The target is a 3-hydroxyacyl-CoA dehydrogenase from Curtobacterium, or possibly one domain of it: MAEQARRVGDVAGRVEPPRLTVVPPPNDVEETARALGLCVAEILTGAREVDSIARWITDEVHRHLQQRAAIASRSRQLGGRSRARALLRVGSVIVCRPADGVAEATVIVHTRSHARAVAMRLEERQGRWRATAVGVL

The starting binder is an antibody Fv: VH: EVKLEESGGGLVQPGGSMKLSCVASGITFSDYFMSWVRQSPEKGLEWVAEILSKAKSYATHYAASVKGRFTISRDDSKSSVYLQMNNLRPEDTGIYYCTTEKYDEDYFLYWGQGTSLTVSS VL: DIVLTQSPASLAVSLGQRATISCRASESANEFETYNMNWFQQRPGQPPKLLIYATSNLASGVPARFSGSGSGTDFSLNIHPMEEDDTAMYFCQQDGLDSITFGGGTKLEIK

Predicted complex (target, then binder):
Amino acid sequence: MAEQARRVGDVAGRVEPPRLTVVPPPNDVEETARALGLCVAEILTGAREVDSIARWITDEVHRHLQQRAAIASRSRQLGGRSRARALLRVGSVIVCRPADGVAEATVIVHTRSHARAVAMRLEERQGRWRATAVGVL
Amino acid sequence: EVKLEESGGGLVQPGGSMKLSCVASGITFSDYFMSWVRQSPEKGLEWVAEILSKAKSYATHYAASVKGRFTISRDDSKSSVYLQMNNLRPEDTGIYYCTTEKYDEDYFLYWGQGTSLTVSS
Amino acid sequence: DIVLTQSPASLAVSLGQRATISCRASESANEFETYNMNWFQQRPGQPPKLLIYATSNLASGVPARFSGSGSGTDFSLNIHPMEEDDTAMYFCQQDGLDSITFGGGTKLEIK
């Protein structure tokens, strides 16, 4: 549940080597990726509206997530289920930096029965990181 | 030159209603997110509401203290944003600022001079 | 909501010296949070003016004697050297996923 996933994610995401060259970015892209990964998973379960993260995603990602959320909502209604709050926990977060101002992240989000990967590309503009692509595996 | 001008403030009794307006010039208004921020001696600066750009489907968000009582709206053809305030309370008293940000630029970069609202018997 | 606690509430600094204003962000009820920390200056009778965005970036037209920094939930605004025009209220502000909140303000004046 959340404790197991958080411990793995926290260790991977919080520990930096004692290297002296910590780049002082205006914000922490790993924390942003972790938070957005959870938000995306919540959107797909119906627990969160896409619009709540509109300032953190591009217009293209916004349209993509709206389409994914509508499909997920239709499936829940056709299955006859009322929306029950899914219990979501972030597991590991893997971030790489292929270029300056660009990050690629994979956030593992656990449900009660399985795990899903949320992949995202983030780009920084004027100190603000935003998701420019999002995929759910 | 960017200019924001608020209007519509005044004196109102508790439980009453008031509508604020803000007219913008010097920007491509439809590209901007618009917000209302209020200021009082008791609570300082307090974000009230926002309405996003056309590209973000005009999504709206509200502070918990005003949700259900206040409605933000905009009219891009008039370069205007509005705040409809219902069921007003004494704690809504303050100076109301209209402010902007653009999706990929500075946060709350442009501010109006503010319009004063007093909610009192 | 993230509560921002500024300190000190009031500060007097001699011309040419360094002024340091602190802002501490509370932890939210959400297990994971992300936000950008900004700083505003408000001179008497004027609306707030953006100084620093996303922790350390100077807003357009803001002099280099202003700087911002942060680590964890602790953030600072520095003014060096202090000038007469810097007499104002200063507010930190966070722009997060779930909320937008301001600090209580710090009054800065010439000693």

The site combines helical stretches around target A35 and R55 with a strand-and-loop segment from R125 to R130, and it is rich in arginine. Binder residues are marked heavy or light and numbered sequentially along each chain, without an antibody numbering scheme. All structures and outcomes here are computed predictions, unconfirmed by experiment. Each trial is compared with the template, the best design so far.

## Trial 1: heavy 106

Heavy D106, in CDR-H3, makes no steady contact with the target. Can D106N matter?

It is a large predicted gain, and it becomes the template. The asparagine only grazes target Q126 and R128, but heavy E105 and Y107 gain hydrogen bonds to R128 and R55, while heavy E101 loses its salt bridge to R55. Removing one charge from this acidic loop may let it settle differently.

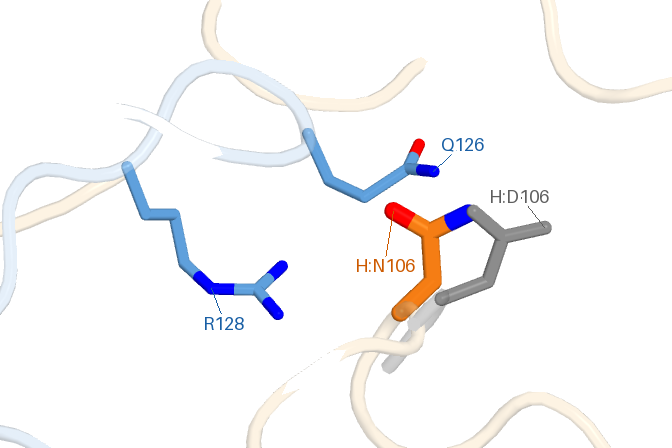
Heavy D106N near target Q126 and R128, with the old side chain gray, the new one orange and target residues blue. The close-ups each come from a single predicted structure, whose polar contacts are dashed; the text counts only contacts that most of the models share.

## Trial 2: heavy 33

Heavy F33, in CDR-H1, packs against target R55. What does the added hydroxyl of F33Y do?

The prediction is essentially unchanged, so the template stays. Tyrosine rests on R55 as phenylalanine does, suggesting that the ring is what counts.

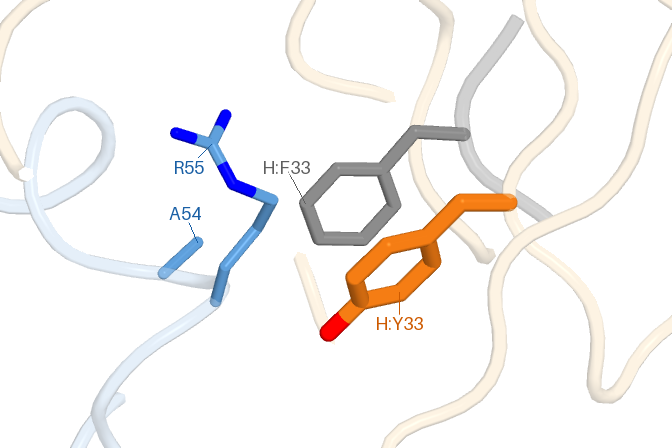
Heavy F33Y beside target A54 and R55.

## Trial 3: light 97

Light L97, in CDR-L3, sits against target A35, C39 and W56. How does L97D fare?

It is predicted to bind far worse, and the variant has no reliable placement on the target. A carboxylate probably pays heavily for giving up water in this nonpolar patch.

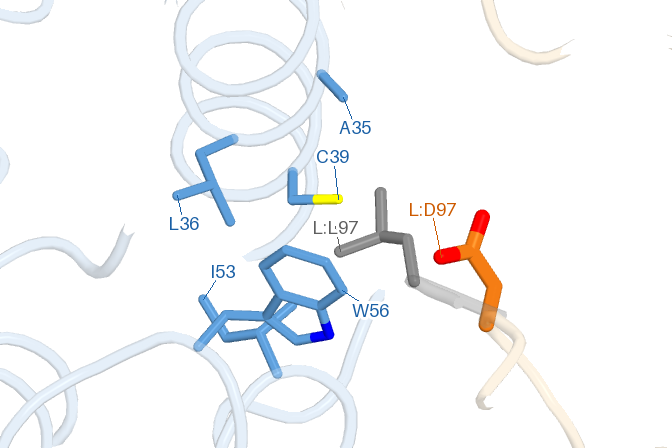
Light L97D, overlaid on the template's pose, with target A35, L36, C39, I53 and W56.

## Trial 4: heavy 33

Can F33K stand in for the heavy-chain ring that lies against target R55?

The variant underperforms badly in silico, and its position on the target is uncertain. Lysine removes the flat face that phenylalanine and tyrosine share, and it likely brings a positive charge close to the arginine.

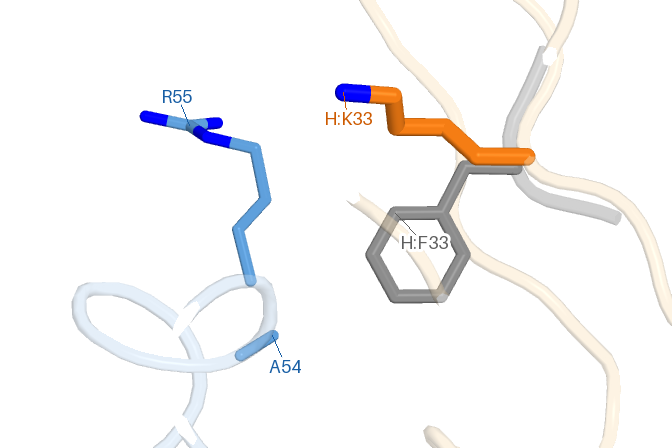
Heavy F33K, overlaid on the template's pose, with target A54 and R55.

## Trial 5: light 101

Light T101, in CDR-L3, has no lasting contact with the target. What comes of T101W?

The change is predicted to destabilize the complex. Tryptophan finds no steady partner either, and the binder shifts. CDR-L3 gains bonds to target R55, W56 and R128, while light Y35 and N36 lose theirs to N27 and heavy E105 loses its bond to R128. The bulk seems to act indirectly.

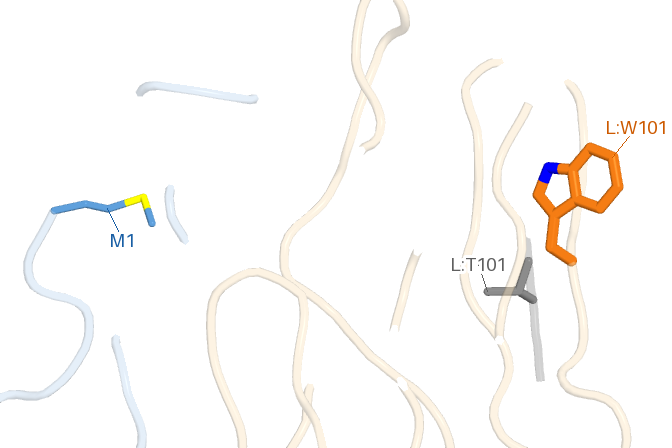
Light T101W with target M1.

## Trial 6: light 54

Light A54, in CDR-L2, lies against target G127. What happens with A54K?

It is a predicted loss. The binder adopts a different pose, in which the lysine just brushes target S113. A close approach to glycine probably leaves little room for a long, charged side chain.

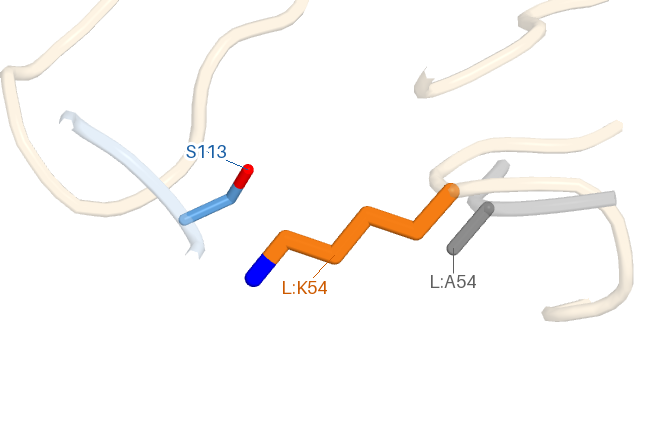
Light A54K near target S113, with the old binder overlaid on the new pose.

## Trial 7: light 97

How does L97F, larger but still nonpolar, compare with the light-chain leucine on target A35, C39 and W56?

It is predicted to bind much worse. The ring keeps those contacts and adds L36, and light D95 gains a salt bridge to R128. However, heavy K56 loses its hold on target A54 and I57, and light T34 its hydrogen bond to T32. Taken with the aspartate result, this suggests that the patch selects for shape as well as nonpolar character.

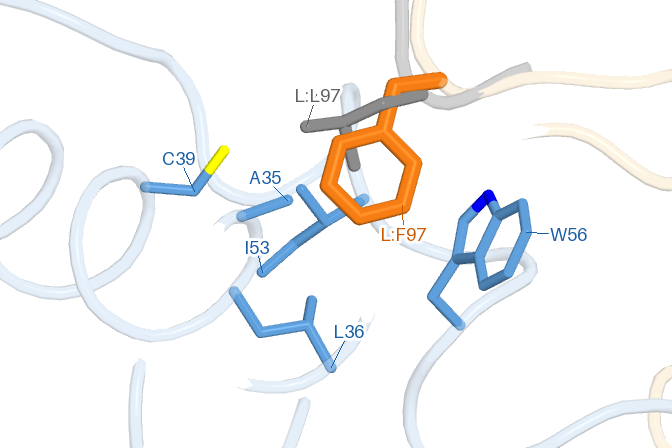
Light L97F among target A35, L36, C39, I53 and W56.

## Trial 8: heavy 52

Heavy L52, in CDR-H2, makes only glancing contact with target D51 and A54. What is the effect of L52Q?

The predicted loss is large, and no dependable pose emerges. Such faint contacts do not explain it, though the leucine may support its own loop.

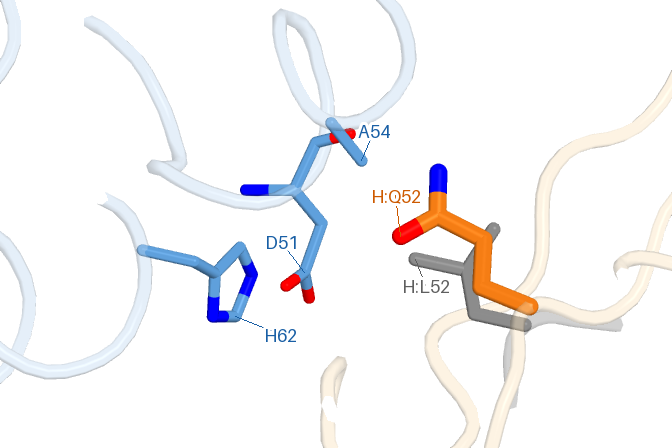
Heavy L52Q, overlaid on the template's pose, with target D51, A54 and H62.

## Trial 9: light 100

Light I100, in CDR-L3, packs against target R55. What does I100W make of that contact?

It is predicted to destabilize the complex severely, leaving the binding geometry unresolved. Tryptophan often stacks well on arginine, but here it may be too big for the space.

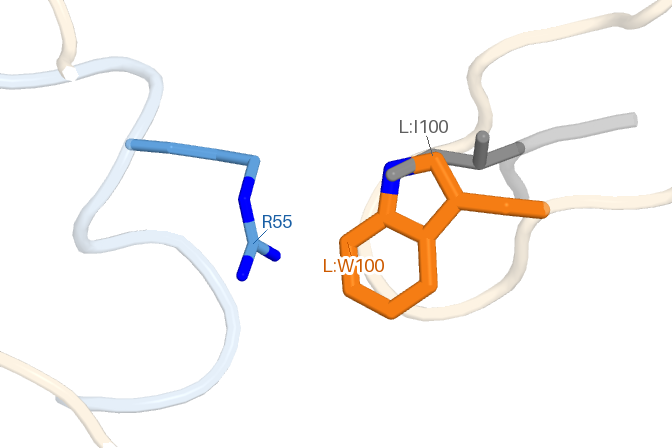
Light I100W beside target R55.

## Trial 10: heavy 57 and light 34

Heavy S57, in CDR-H2, skims target Q66. Light T34, in CDR-L1, hydrogen-bonds to target T32 and packs against T32 and W56. Where does heavy S57N + light T34I lead?

The pair outperforms the template in silico, and both changes are carried forward. Heavy N57 hydrogen-bonds to Q66, while light I34 trades a hydrogen bond for wider packing on E31, T32, A35 and W56. Heavy E101 also regains its salt bridge to R55. Longer reach and better nonpolar cover are both plausible causes, and neither change is tested alone.

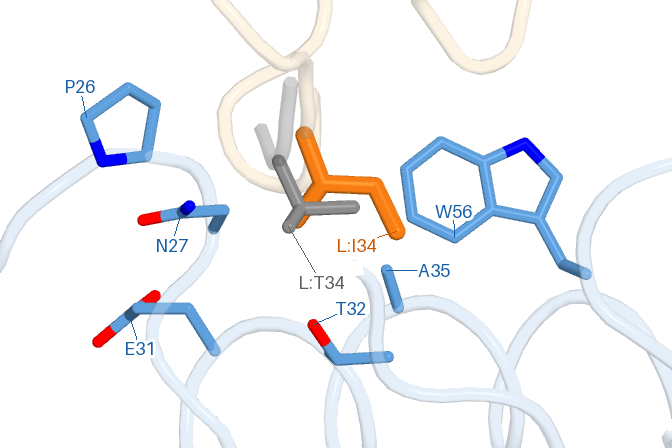
Light T34I with target P26, N27, E31, T32, A35 and W56.

## Trial 11: light 34 and 54

Light I34 now covers target E31, T32, A35 and W56, and light A54 still meets G127. What about light I34Y + A54S?

Together they are predicted to bind far worse. Tyrosine packs on N27 and E31, leaving T32, A35 and W56, while serine only grazes P26, N27, Q126 and G127. Looser packing at either position could be responsible.

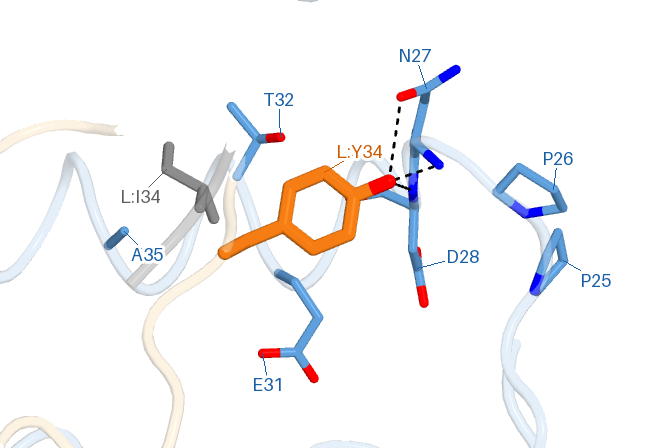
Light I34Y with target P25, P26, N27, D28, E31, T32 and A35.

## Trial 12: heavy 106

Heavy N106 has only a faint contact with target R128. What does the long side chain of N106R bring?

This variant underperforms in silico. The arginine hydrogen-bonds to the backbone of R55 and packs on R55, W56, R128 and R130, but its charge sits close to those of R128 and R130. Repulsion may outweigh the added contacts. Of the three residues seen here, the neutral one fares best.

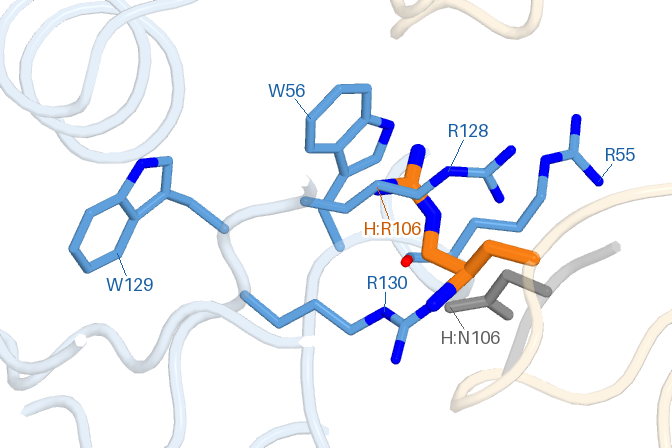
Heavy N106R among target R55, W56, R128, W129 and R130.

## Trial 13: heavy 103

Heavy Y103, in CDR-H3, packs on target T58 and hydrogen-bonds to R130. How does Y103R compare?

It comes out about level in silico, and the template keeps its tyrosine. The arginine forms a salt bridge with target D59, while heavy D104 and N106 pick up hydrogen bonds to R130. The gains and losses appear to cancel.

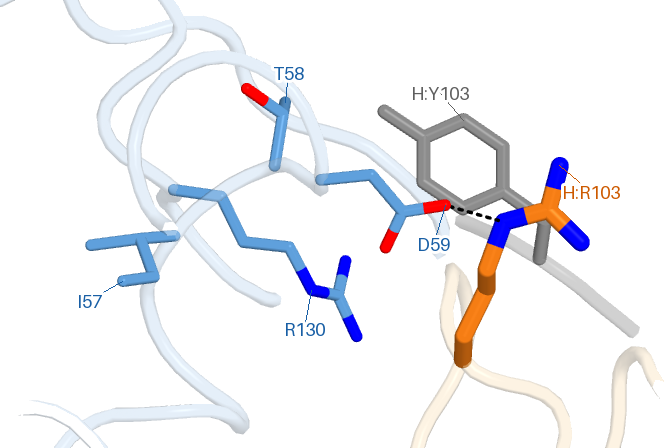
Heavy Y103R with target I57, T58, D59 and R130.

## Trial 14: light 53

Light Y53, a framework residue, rests on target Q126. What follows from Y53N?

The change is predicted to stabilize the complex and joins the template. Asparagine hydrogen-bonds to the backbone of Q126, and both bonds to and packs on R128. Light N38 also gains a bond to R128, though light N36 loses its bond to N27. The smaller amide probably lets R128 settle among polar partners.

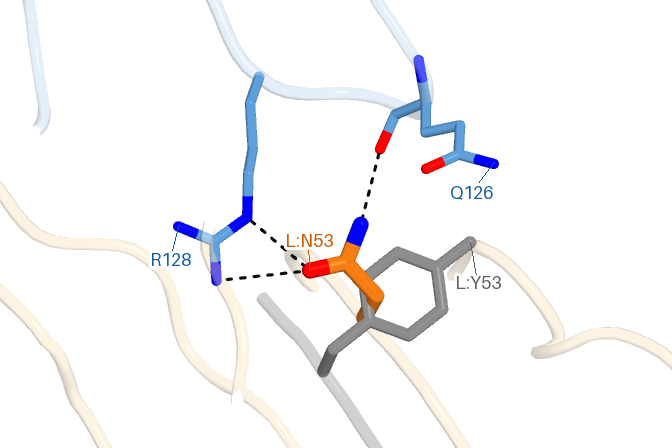
Light Y53N beside target Q126 and R128.

## Trial 15: heavy 107 and light 36

Heavy Y107, in CDR-H3, hydrogen-bonds to target Q126, and both it and light N36, in CDR-L1, pack on R128. How does heavy Y107F + light N36K do?

The result is a predicted loss. Phenylalanine lacks the bond to Q126 and packs on R55 instead. Lysine forms a salt bridge with D28 and bonds to the backbone of G127, but it also lies against the positive R128. The missing hydroxyl, the added charge or both may be to blame.

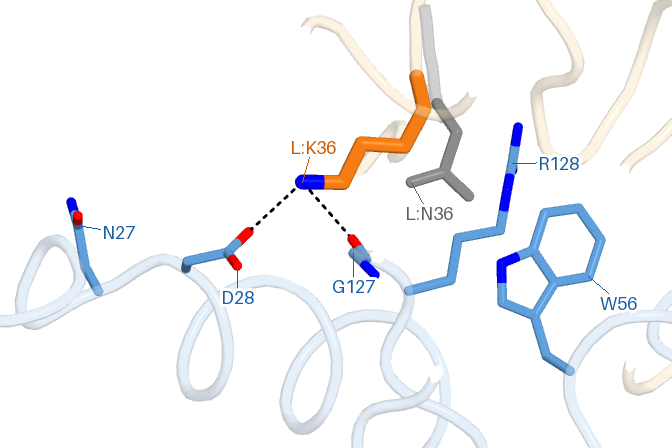
Light N36K with target N27, D28, W56, G127 and R128.

## Trial 16: light 36

With light N36 packed on target R128, what does N36H do?

Predicted binding is about the same, and the template stands. Histidine packs on W56 and R128 and hydrogen-bonds to R128, while heavy D104 loses its packing on R125. This position seems to accept either mostly neutral polar residue.

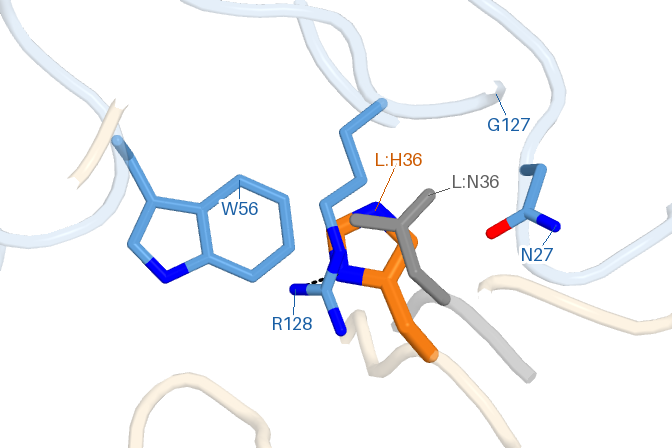
Light N36H with target N27, W56, G127 and R128.

## What the target wants

The best design comes from trial 14 and carries heavy S57N + D106N and light T34I + Y53N. It is predicted to bind far better than the start, with a confidently modelled interface.

Its sequence is: VH: EVKLEESGGGLVQPGGSMKLSCVASGITFSDYFMSWVRQSPEKGLEWVAEILSKAKNYATHYAASVKGRFTISRDDSKSSVYLQMNNLRPEDTGIYYCTTEKYDENYFLYWGQGTSLTVSS VL: DIVLTQSPASLAVSLGQRATISCRASESANEFEIYNMNWFQQRPGQPPKLLINATSNLASGVPARFSGSGSGTDFSLNIHPMEEDDTAMYFCQQDGLDSITFGGGTKLEIK

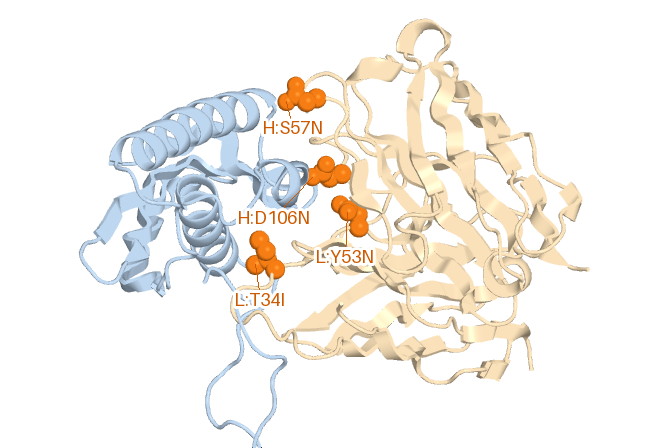
The final complex, with the target pale blue, the binder pale orange and the changed side chains as orange spheres.

The predictions favor moderately sized aliphatic side chains on the patch around target A35, C39 and W56: leucine at light 97 and isoleucine at light 34, the latter supported only by paired changes. Near target A54 and R55, they favor an aromatic ring at heavy 33, leucine at heavy 52 and isoleucine at light 100.

Around target Q126 to R128, they favor neutral polar groups, especially asparagine at heavy 106 and light 53, with asparagine or histidine at light 36 and a small alanine at light 54. Heavy N57 and Y107 add hydrogen bonds to Q66 and Q126, though their separate worth is unknown.

The modelled interface also holds salt bridges that no trial tests directly: heavy E50 and E101 with R55, heavy D104 with R125, light D95 with R128, and heavy K56 with D59.

The predictions disfavor positive charge beside the target's arginines, although arginine is tolerated at heavy 103, where it reaches D59. They also disfavor an acid in the nonpolar patch and bulky rings at light 97, 100 and 101. Extra contacts alone do not ensure a predicted gain, since size and charge must also suit the site.